Nanobody substitutions against a DUF6970 domain protein

The target is a DUF6970 domain-containing protein from Hymenobacter, possibly a single domain of it: MKRTLTLIMLGTLGLNACKKDEVTEDIPGCITQEVEAFTVNSTCKTTGLTTGASVKQYRFQNDLVYVFDEGSCQAGFSLVYNQKCEGIGSLGGFAGSTKINGESFSKAEFMRTIWQN

The starting nanobody, numbered sequentially like the target, is: QVQLVESGGGLVQAGGSLRLSCAASGNISNMVIYGWYRQTPGSQRELVATIERFAGGPAGNTNYVDSVKGRFTISGDNAKNTVYLQMSSLKPEDTAVYYCNLLDLRRAPPRSEDYWGQGTQVTVSS

Predicted complex (target, then binder):
């Protein structure tokens, strides 16, 4: 009984078991940090309320991307980050941007909401 | 901090071409939006074109107002921290002072700072 479990954990399969058990959200830690900064540094409300602001995950061009939307308080402008937490473009705003990396973001597949105000 | 210097303005006949340059210097982040704006006396500045320079974005997304689409092209030279506005098929109504803008986005919105150049005059004669 105990010897079998010890051998399995040490010898052959510890790598996969550890990875699967620890990555249930599949959200990069740097994105989590950006979400925390986003919620603290929003200028939407001085009272700490941000109407309509959100962070959403999309699949776009065979990758996961994160759209940080300021909601109604920042002229409808969003920043888009990749899995490496690099900014890859903006949506909306003064120019009404609709494209990221040369392709319409309307083709992106919504995956989940990371944070919603 | 950040300084912007426009150049390349001047007098040109209708149908002609000019290339404006905007050289940026100072502490510029890896998430910026350059813009060209123009202004005539008695009016507010209006957007002409933008180019994004984000570290994760390969070519930089560009946008134009309808009145200049097909005639103006915004581009950049990363090595020189310079953006250009190539203006072709110029019309008298393009006469204005052209300003370079840099919007520096250091963190998740709304953290940003605007910087403006001094402007360069473009005059299109008929």
């Amino acid at each position: 009984m105990k010897r079998t479990l010890t051998l399995i954990m040490l010898g052959t399969l510890g790598l996969n078991a550890c990875k699967k058990d620890e990555v249930t959200e599949d959200i990069p830690g740097c994105i989590t940090q950006e979400v925390e900064a986003f919620t603290v540094n929003s200028t939407c409300k001085t009272t700490g309320l941000t109407t309509g602001a959100s962070v959403k995950q999309y699949r776009f061009q065979n990758d996961l991307v994160y759209v940080f939307d300021e909601g109604s308080c920042q002229a409808g402008f969003s920043l888009v980050y990749n899995q490496k937490c690099e900014g890859i473009g903006s949506l909306g705003g003064f120019a009404g941007s609709t494209k990221i990396n040369g392709e319409s973001f309307s083709k992106a597949e919504f995956m989940r909401t990371i944070w919603q105000n | 901090q950040v300084q912007l210097v426009e150049s390349g303005g001047g007098l040109v006949q209708a149908g002609g071409s000019l290339r404006l340059s905007c050289a940026a210097s100072g502490n510029i982040s890896n998430m910026v939006i350059y813009g060209w704006y123009r202004q005539t006396p008695g009016s507010q500045r209006e957007l002409v074109a933008t180019i994004e320079r984000f570290a994760g974005g390969p070519a930089g997304n560009t946008n134009y107002v309808d009145s200049v689409k097909g005639r103006f092209t915004i581009s950049g030279d990363n090595a020189k921290n310079t953006v250009y506005l190539q203006m072709s098929s110029l019309k008298p109504e393009d006469t204005a002072v052209y300003y370079c803008n840099l919007l520096d986005l250091r963190r998740a919105p709304p953290r940003s700072e605007d910087y403006w150049g001094q402007g360069t005059q473009v005059t299109v004669s008929s």

All the structures and binding effects here come from computation; none has been measured.

1. We begin with P58->N in the binder's CDR2, and predicted binding is about the same. The proline rests against the target's N101, while the asparagine reaches that residue through a backbone hydrogen bond. Binder framework residue L47 loses touch with target F94 and A95, so gains and losses may cancel. The starting design remains our reference.

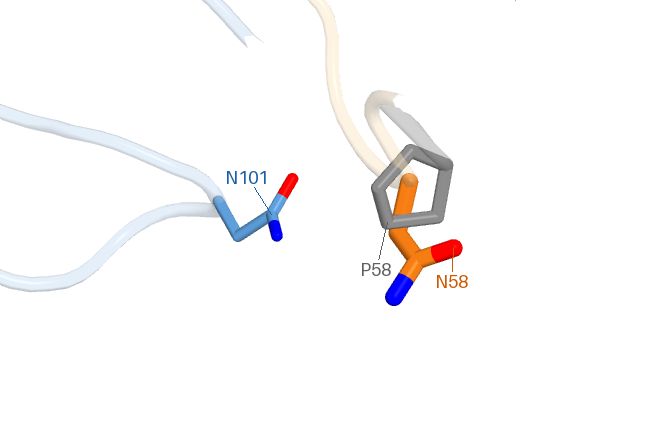
P58->N beside target N101, with the old side chain gray, the new one orange and target residues blue. Each close-up shows one of several predicted models, with close polar atoms joined by dashes; the description keeps to bonds found in a majority of the models.

2. Next we pair I33->F in CDR1 with A108->R in CDR3. The predicted effect is strongly negative. In the reference, I33 only grazes target S90, and A108 has no lasting partner. Both replacements are bulkier, but the variant cannot be placed reliably on the target, and we cannot say which is responsible.

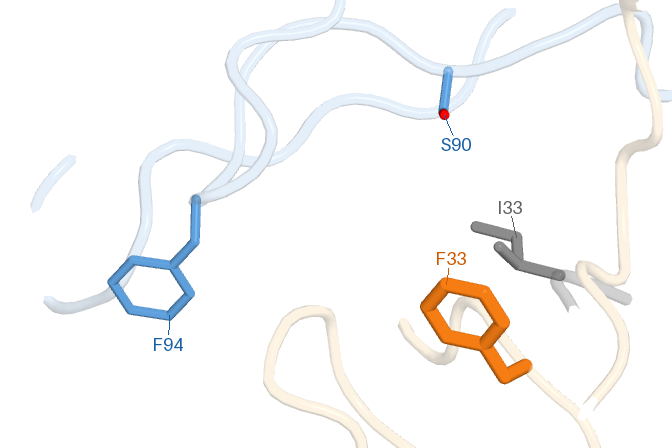
I33->F with target S90 and F94.

3. What about I33->V alone? This variant ranks far lower, again without a dependable binding mode. Valine is just one methyl group shorter, and the faint contact with target S90 hardly explains such a drop. Perhaps isoleucine helps support the binder's own loops.

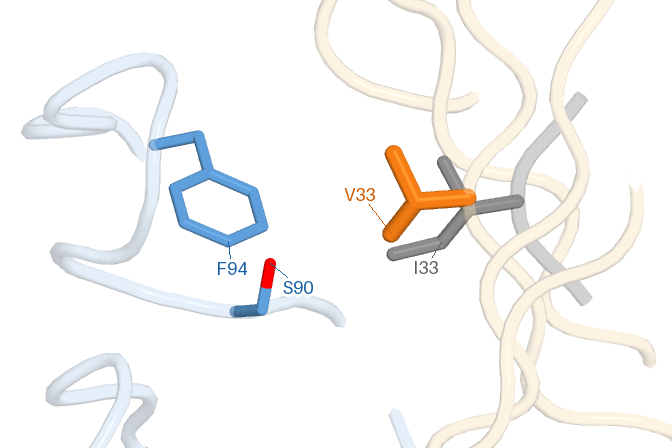
I33->V near target S90 and F94.

4. Now take E52->L in CDR2 with P109->R in CDR3. Predicted binding is much weaker, and the complex is uncertain. Binder E52 lies against target G89 and hydrogen-bonds to S90, including its backbone, which a leucine side chain cannot do. P109 sits against target F38 and E70, where arginine would bring length and charge. Either change could be costly, and we keep neither.

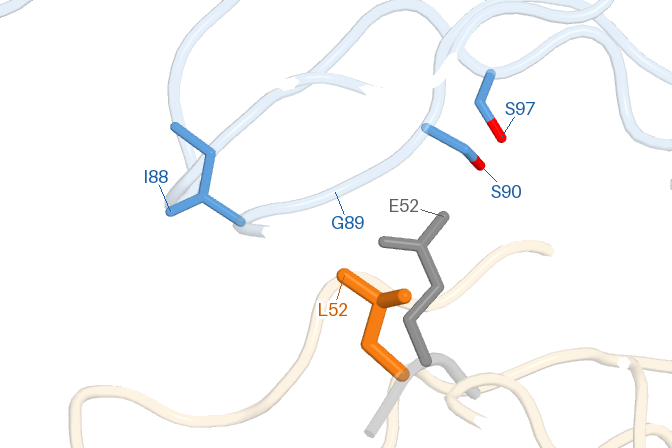
E52->L, overlaid on the earlier pose, with target I88, G89, S90 and S97.

5. Combining F54->N in CDR2 with P110->Y in CDR3 gives a far poorer predicted binder. The F54 ring covers G87, I88 and G89 on a target strand, where the glycines leave a flat surface that a small, polar asparagine would probably cover badly. P110 merely brushes target Q74. With no trustworthy model of the variant, we cannot separate the two effects.

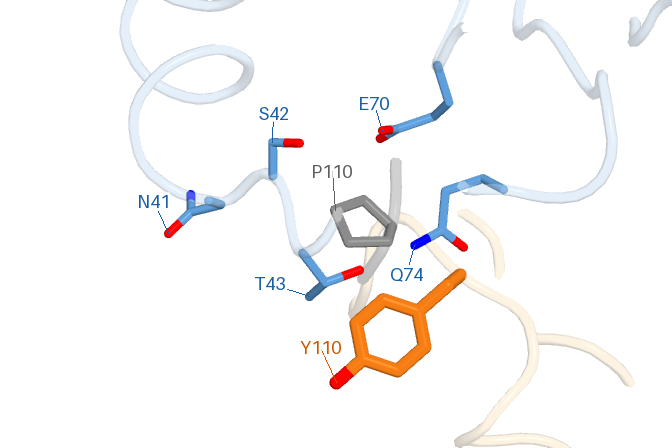
P110->Y, overlaid on the earlier pose, with target N41, S42, T43, E70 and Q74.

6. Two CDR3 substitutions, L105->A and P109->Q, are together predicted to diminish binding sharply. L105 leans on the target's hydrophobic F77 and L79, and alanine would give up most of that reach. Glutamine meanwhile puts a polar group where proline meets target F38 and E70. Lost hydrophobic contact is plausible, though the variant's placement is too uncertain to show it.

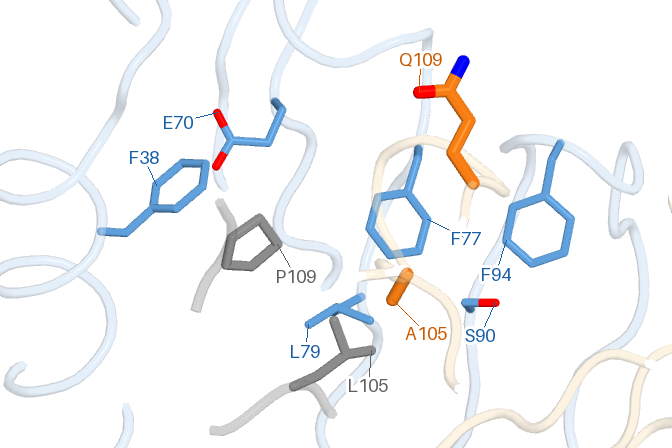
L105->A and P109->Q, overlaid on the earlier pose, with target F38, E70, F77 and L79.

7. Here we have T50->S and F54->Y, both in CDR2. The variant ranks much lower and finds no convincing fit. T50, which skims target A95, loses a methyl group, and the ring over target G87 to G89 gains a hydroxyl. That hydroxyl may be awkward to bury, but the threonine change could matter as well.

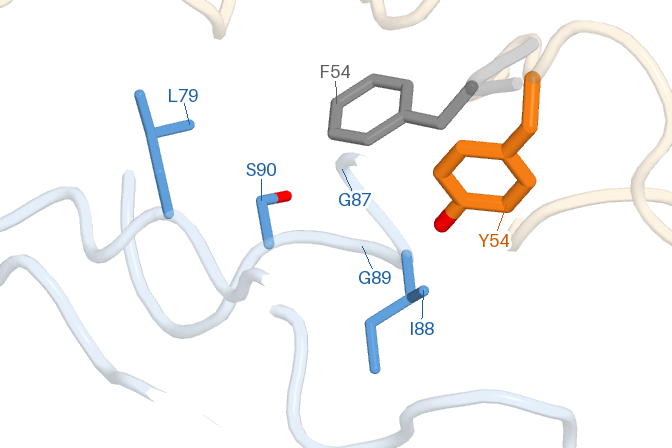
F54->Y with target L79 and G87 through S90.

8. For P109->L on its own, in CDR3, the predicted effect is strongly negative. The proline's contacts with target F38 and E70 give way to a complex that cannot be modelled with confidence. Leucine is a reasonable chemical partner for phenylalanine, so those contacts do not explain the result. In this sequence, the loop may depend on proline's rigidity.

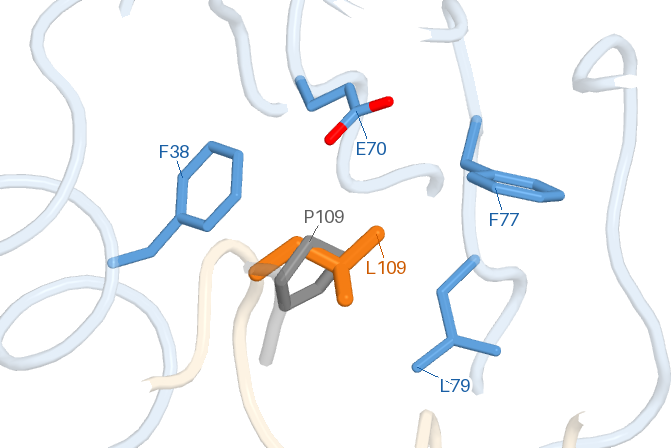
P109->L with target F38, E70, F77 and L79.

9. With G57->T in CDR2 and L103->K in CDR3, predicted binding is weaker. Threonine only grazes target I88, much as glycine grazes G87 and I88. Lysine gives up leucine's light touch on target F94, and binder P58 leaves target N101. The charge may be unwelcome near an aromatic surface, although the pair does not isolate it.

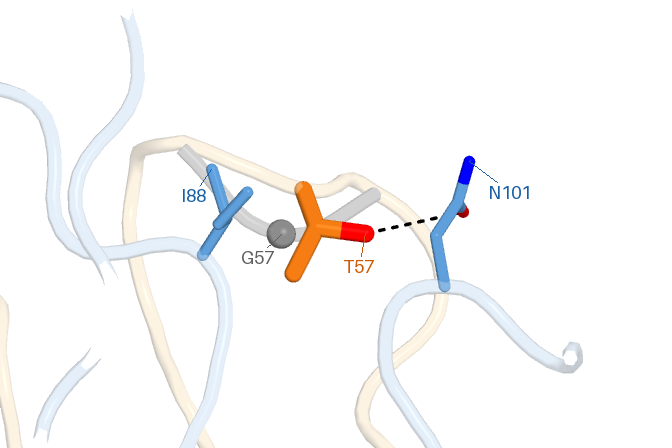
G57->T with target I88 and N101.

10. We turn to M31->F in CDR1 with P110->D in CDR3, which makes a much poorer predicted binder, with no reliable bound structure. Flexible M31 fits against target L79, Y81 and G87, where a rigid ring might struggle. Aspartate adds a negative charge at a position that just reaches target Q74. The cause could be either.

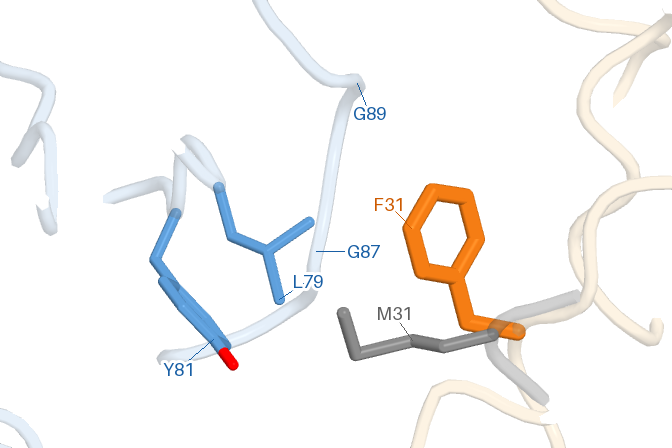
M31->F, overlaid on the earlier pose, with target L79, Y81, G87 and G89.

11. The charge reversal R107->E in CDR3 is predicted to diminish binding greatly, leaving the binding mode unresolved. The arginine has no consistent target partner in the reference, so no lost contact accounts for this. One possibility is that nearby acidic groups on the target repel glutamate.

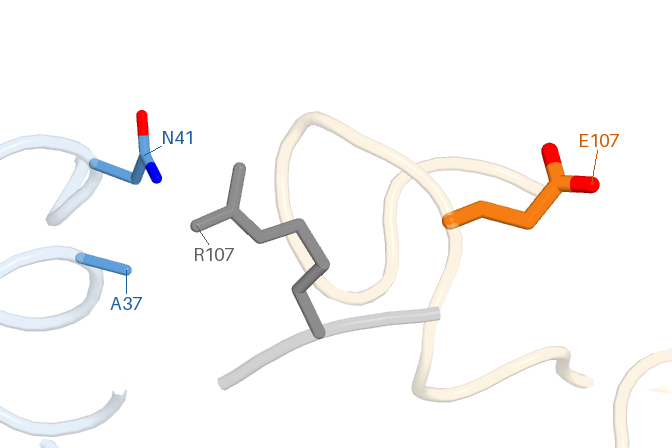
R107->E with target A37 and N41.

12. Next come G57->S in CDR2 and L105->F in CDR3, and the predicted effect is positive. Unlike glycine, serine sits firmly against target I88 and hydrogen-bonds to N101. Phenylalanine keeps leucine's partners, target F77 and L79, while offering a broader, aromatic face. Binder L47 loses target F94, and P58 loses N101. Either substitution may supply the gain, and both enter the new reference.

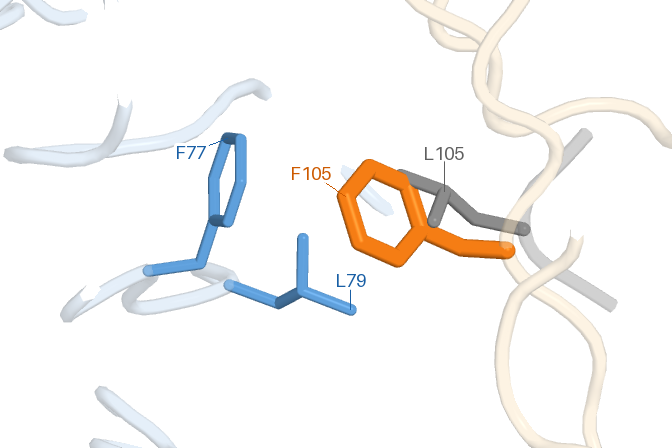
L105->F with target F77 and L79.

13. On that reference, the CDR2 pair G56->Q and S57->R ranks far lower. G56 makes a backbone-to-backbone hydrogen bond with target G87; glutamine loses it and touches E86 instead. Arginine stays against target I88 and bonds to its backbone, but drops the bond to N101. Binder P110 picks up target A37. The turn may need glycine's backbone freedom, though we cannot clear the arginine.

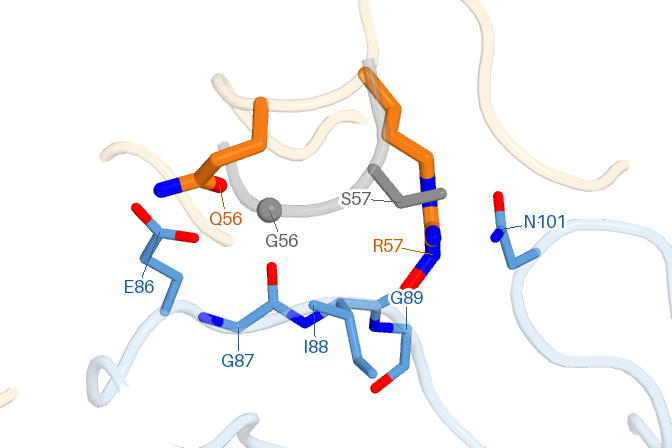
G56->Q and S57->R with target E86 through G89 and N101.

14. With P109->V in CDR3, predicted binding is essentially unchanged. In the current reference the proline rests against N41 on the target helix, and valine does the same, while binder A108 gains a backbone hydrogen bond to target Y81. Proline is apparently replaceable in this background, but the reference stays as it is.

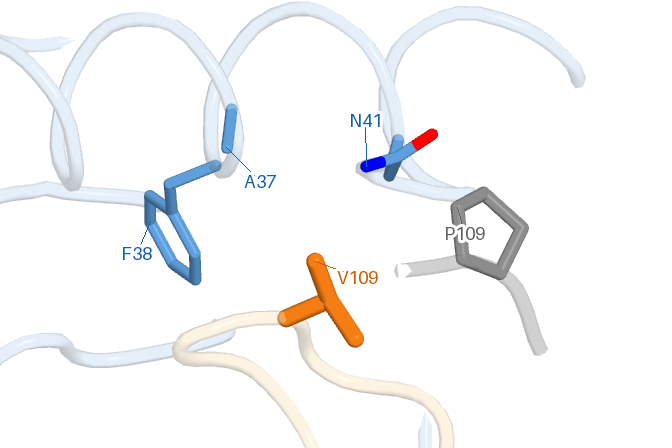
P109->V, with the old binder overlaid on the new pose, near target A37, F38 and N41.

15. Put F54->I in CDR2 together with F105->R in CDR3, and predicted binding is far weaker. F54 now covers target L79 as well as G87 to G89, and F105 lies on F77 and L79. We remove both rings and bring a charge to a hydrophobic patch. That is a likely explanation, although no credible complex emerges to confirm it.

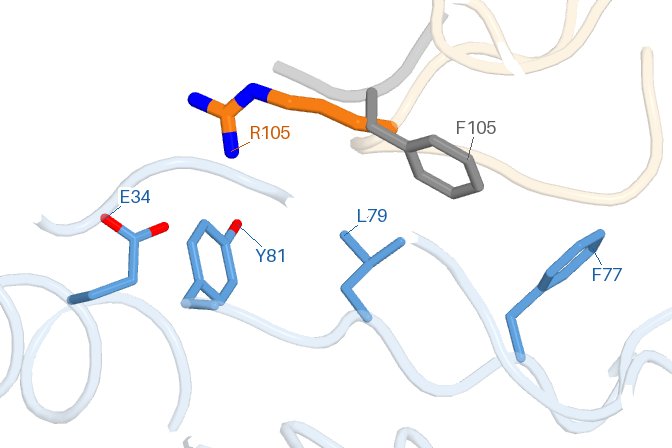
F105->R, overlaid on the earlier pose, with target E34, F77, L79 and Y81.

16. F54->L in CDR2 with L103->F in CDR3 yields a poorer predicted binder. Both positions keep their target partners: L79 and G87 to G89 for 54, and F77 for 103. Binder E52, A55 and N61 add contacts with target S90, E86 and the I88 backbone, respectively, while S57 loses its hydrogen bond to N101. Additional contacts need not mean a better fit, and leucine may cover the flat strand less well than a ring.

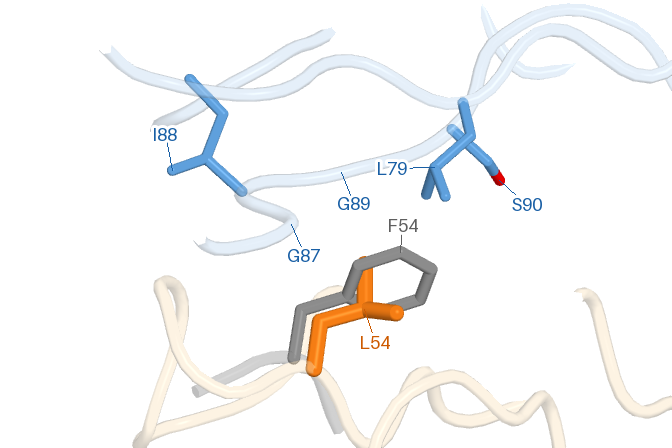
F54->L with target L79 and G87 through S90.

17. Now S57->Y in CDR2 joins P109->L in CDR3. The pair is predicted to boost binding and becomes the reference. Tyrosine trades serine's hydrogen bond for ring contact with target N101, still touching I88. Leucine shifts position 109 from target N41 to F38, E70 and L79. Remember that this same leucine ranks far lower in variant 8. Its effect seems to depend on positions 57 and 105, or else tyrosine outweighs its cost.

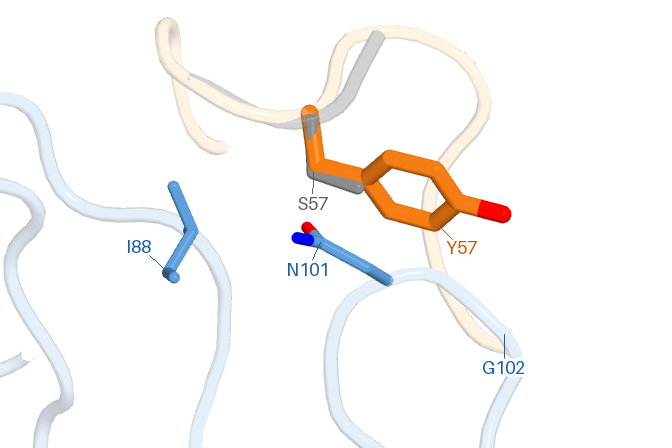
S57->Y with target I88, N101 and G102.

18. A108->P in CDR3 ranks higher, and we keep it. Alanine has no stable target contact, and proline only brushes A37 and N41. The larger changes are next door: binder R107 gains hydrogen bonds to target Y81 and the C85 backbone, and L109 reaches Y81. Proline probably stiffens the loop in a shape that presents its neighbors well.

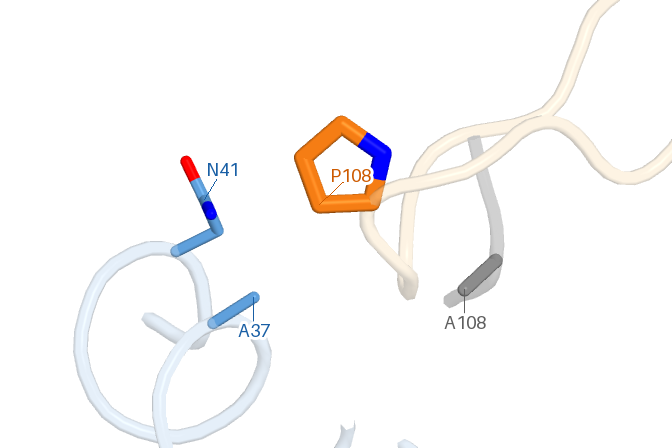
A108->P, with the old binder overlaid on the new pose, beside target A37 and N41.

The best design carries G57->Y, L105->F, A108->P and P109->L, and ranks far higher than the start, with a confidently predicted interface: QVQLVESGGGLVQAGGSLRLSCAASGNISNMVIYGWYRQTPGSQRELVATIERFAGYPAGNTNYVDSVKGRFTISGDNAKNTVYLQMSSLKPEDTAVYYCNLLDFRRPLPRSEDYWGQGTQVTVSS

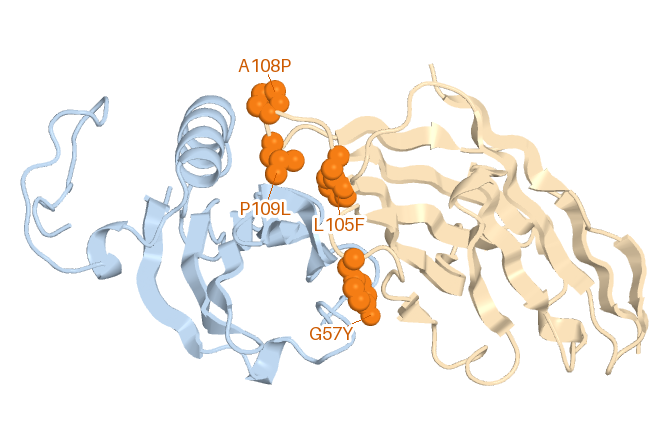
The final complex, with the target pale blue, the binder pale orange and side chains that differ from the start as orange spheres.

So what does this target want? The predictions favor hydrophobic cover for its F77, L79 and Y81 and the helical F38. The binder supplies that with methionine at 31, isoleucine at 33, leucines at 103 and 109, and phenylalanine at 105. Proline at 108 appears to organize CDR3, where P110 meets target F38, N41 and S42, and R107 forms a salt bridge with target E34 alongside its hydrogen bonds.

Along the target strand from G87 to S90, the predictions favor glutamate at binder position 52 for hydrogen bonding, phenylalanine at 54 for flat cover, and glycine at 56 for backbone pairing. Tyrosine at 57 spans target I88 and N101. In the binder's framework, N61 bonds to the backbone of target K99 and G102, and N63 to S97.

The clearest things to avoid are shortening I33 and reversing the charge at 107, each predicted to be very costly alone. Paired substitutions also argue, less directly, against replacing E52, F54 or G56, and against putting charge at 103 or 105. Position 109 is best judged together with the rest of the binder, since its leucine appears in both a much poorer predicted binder and the best one.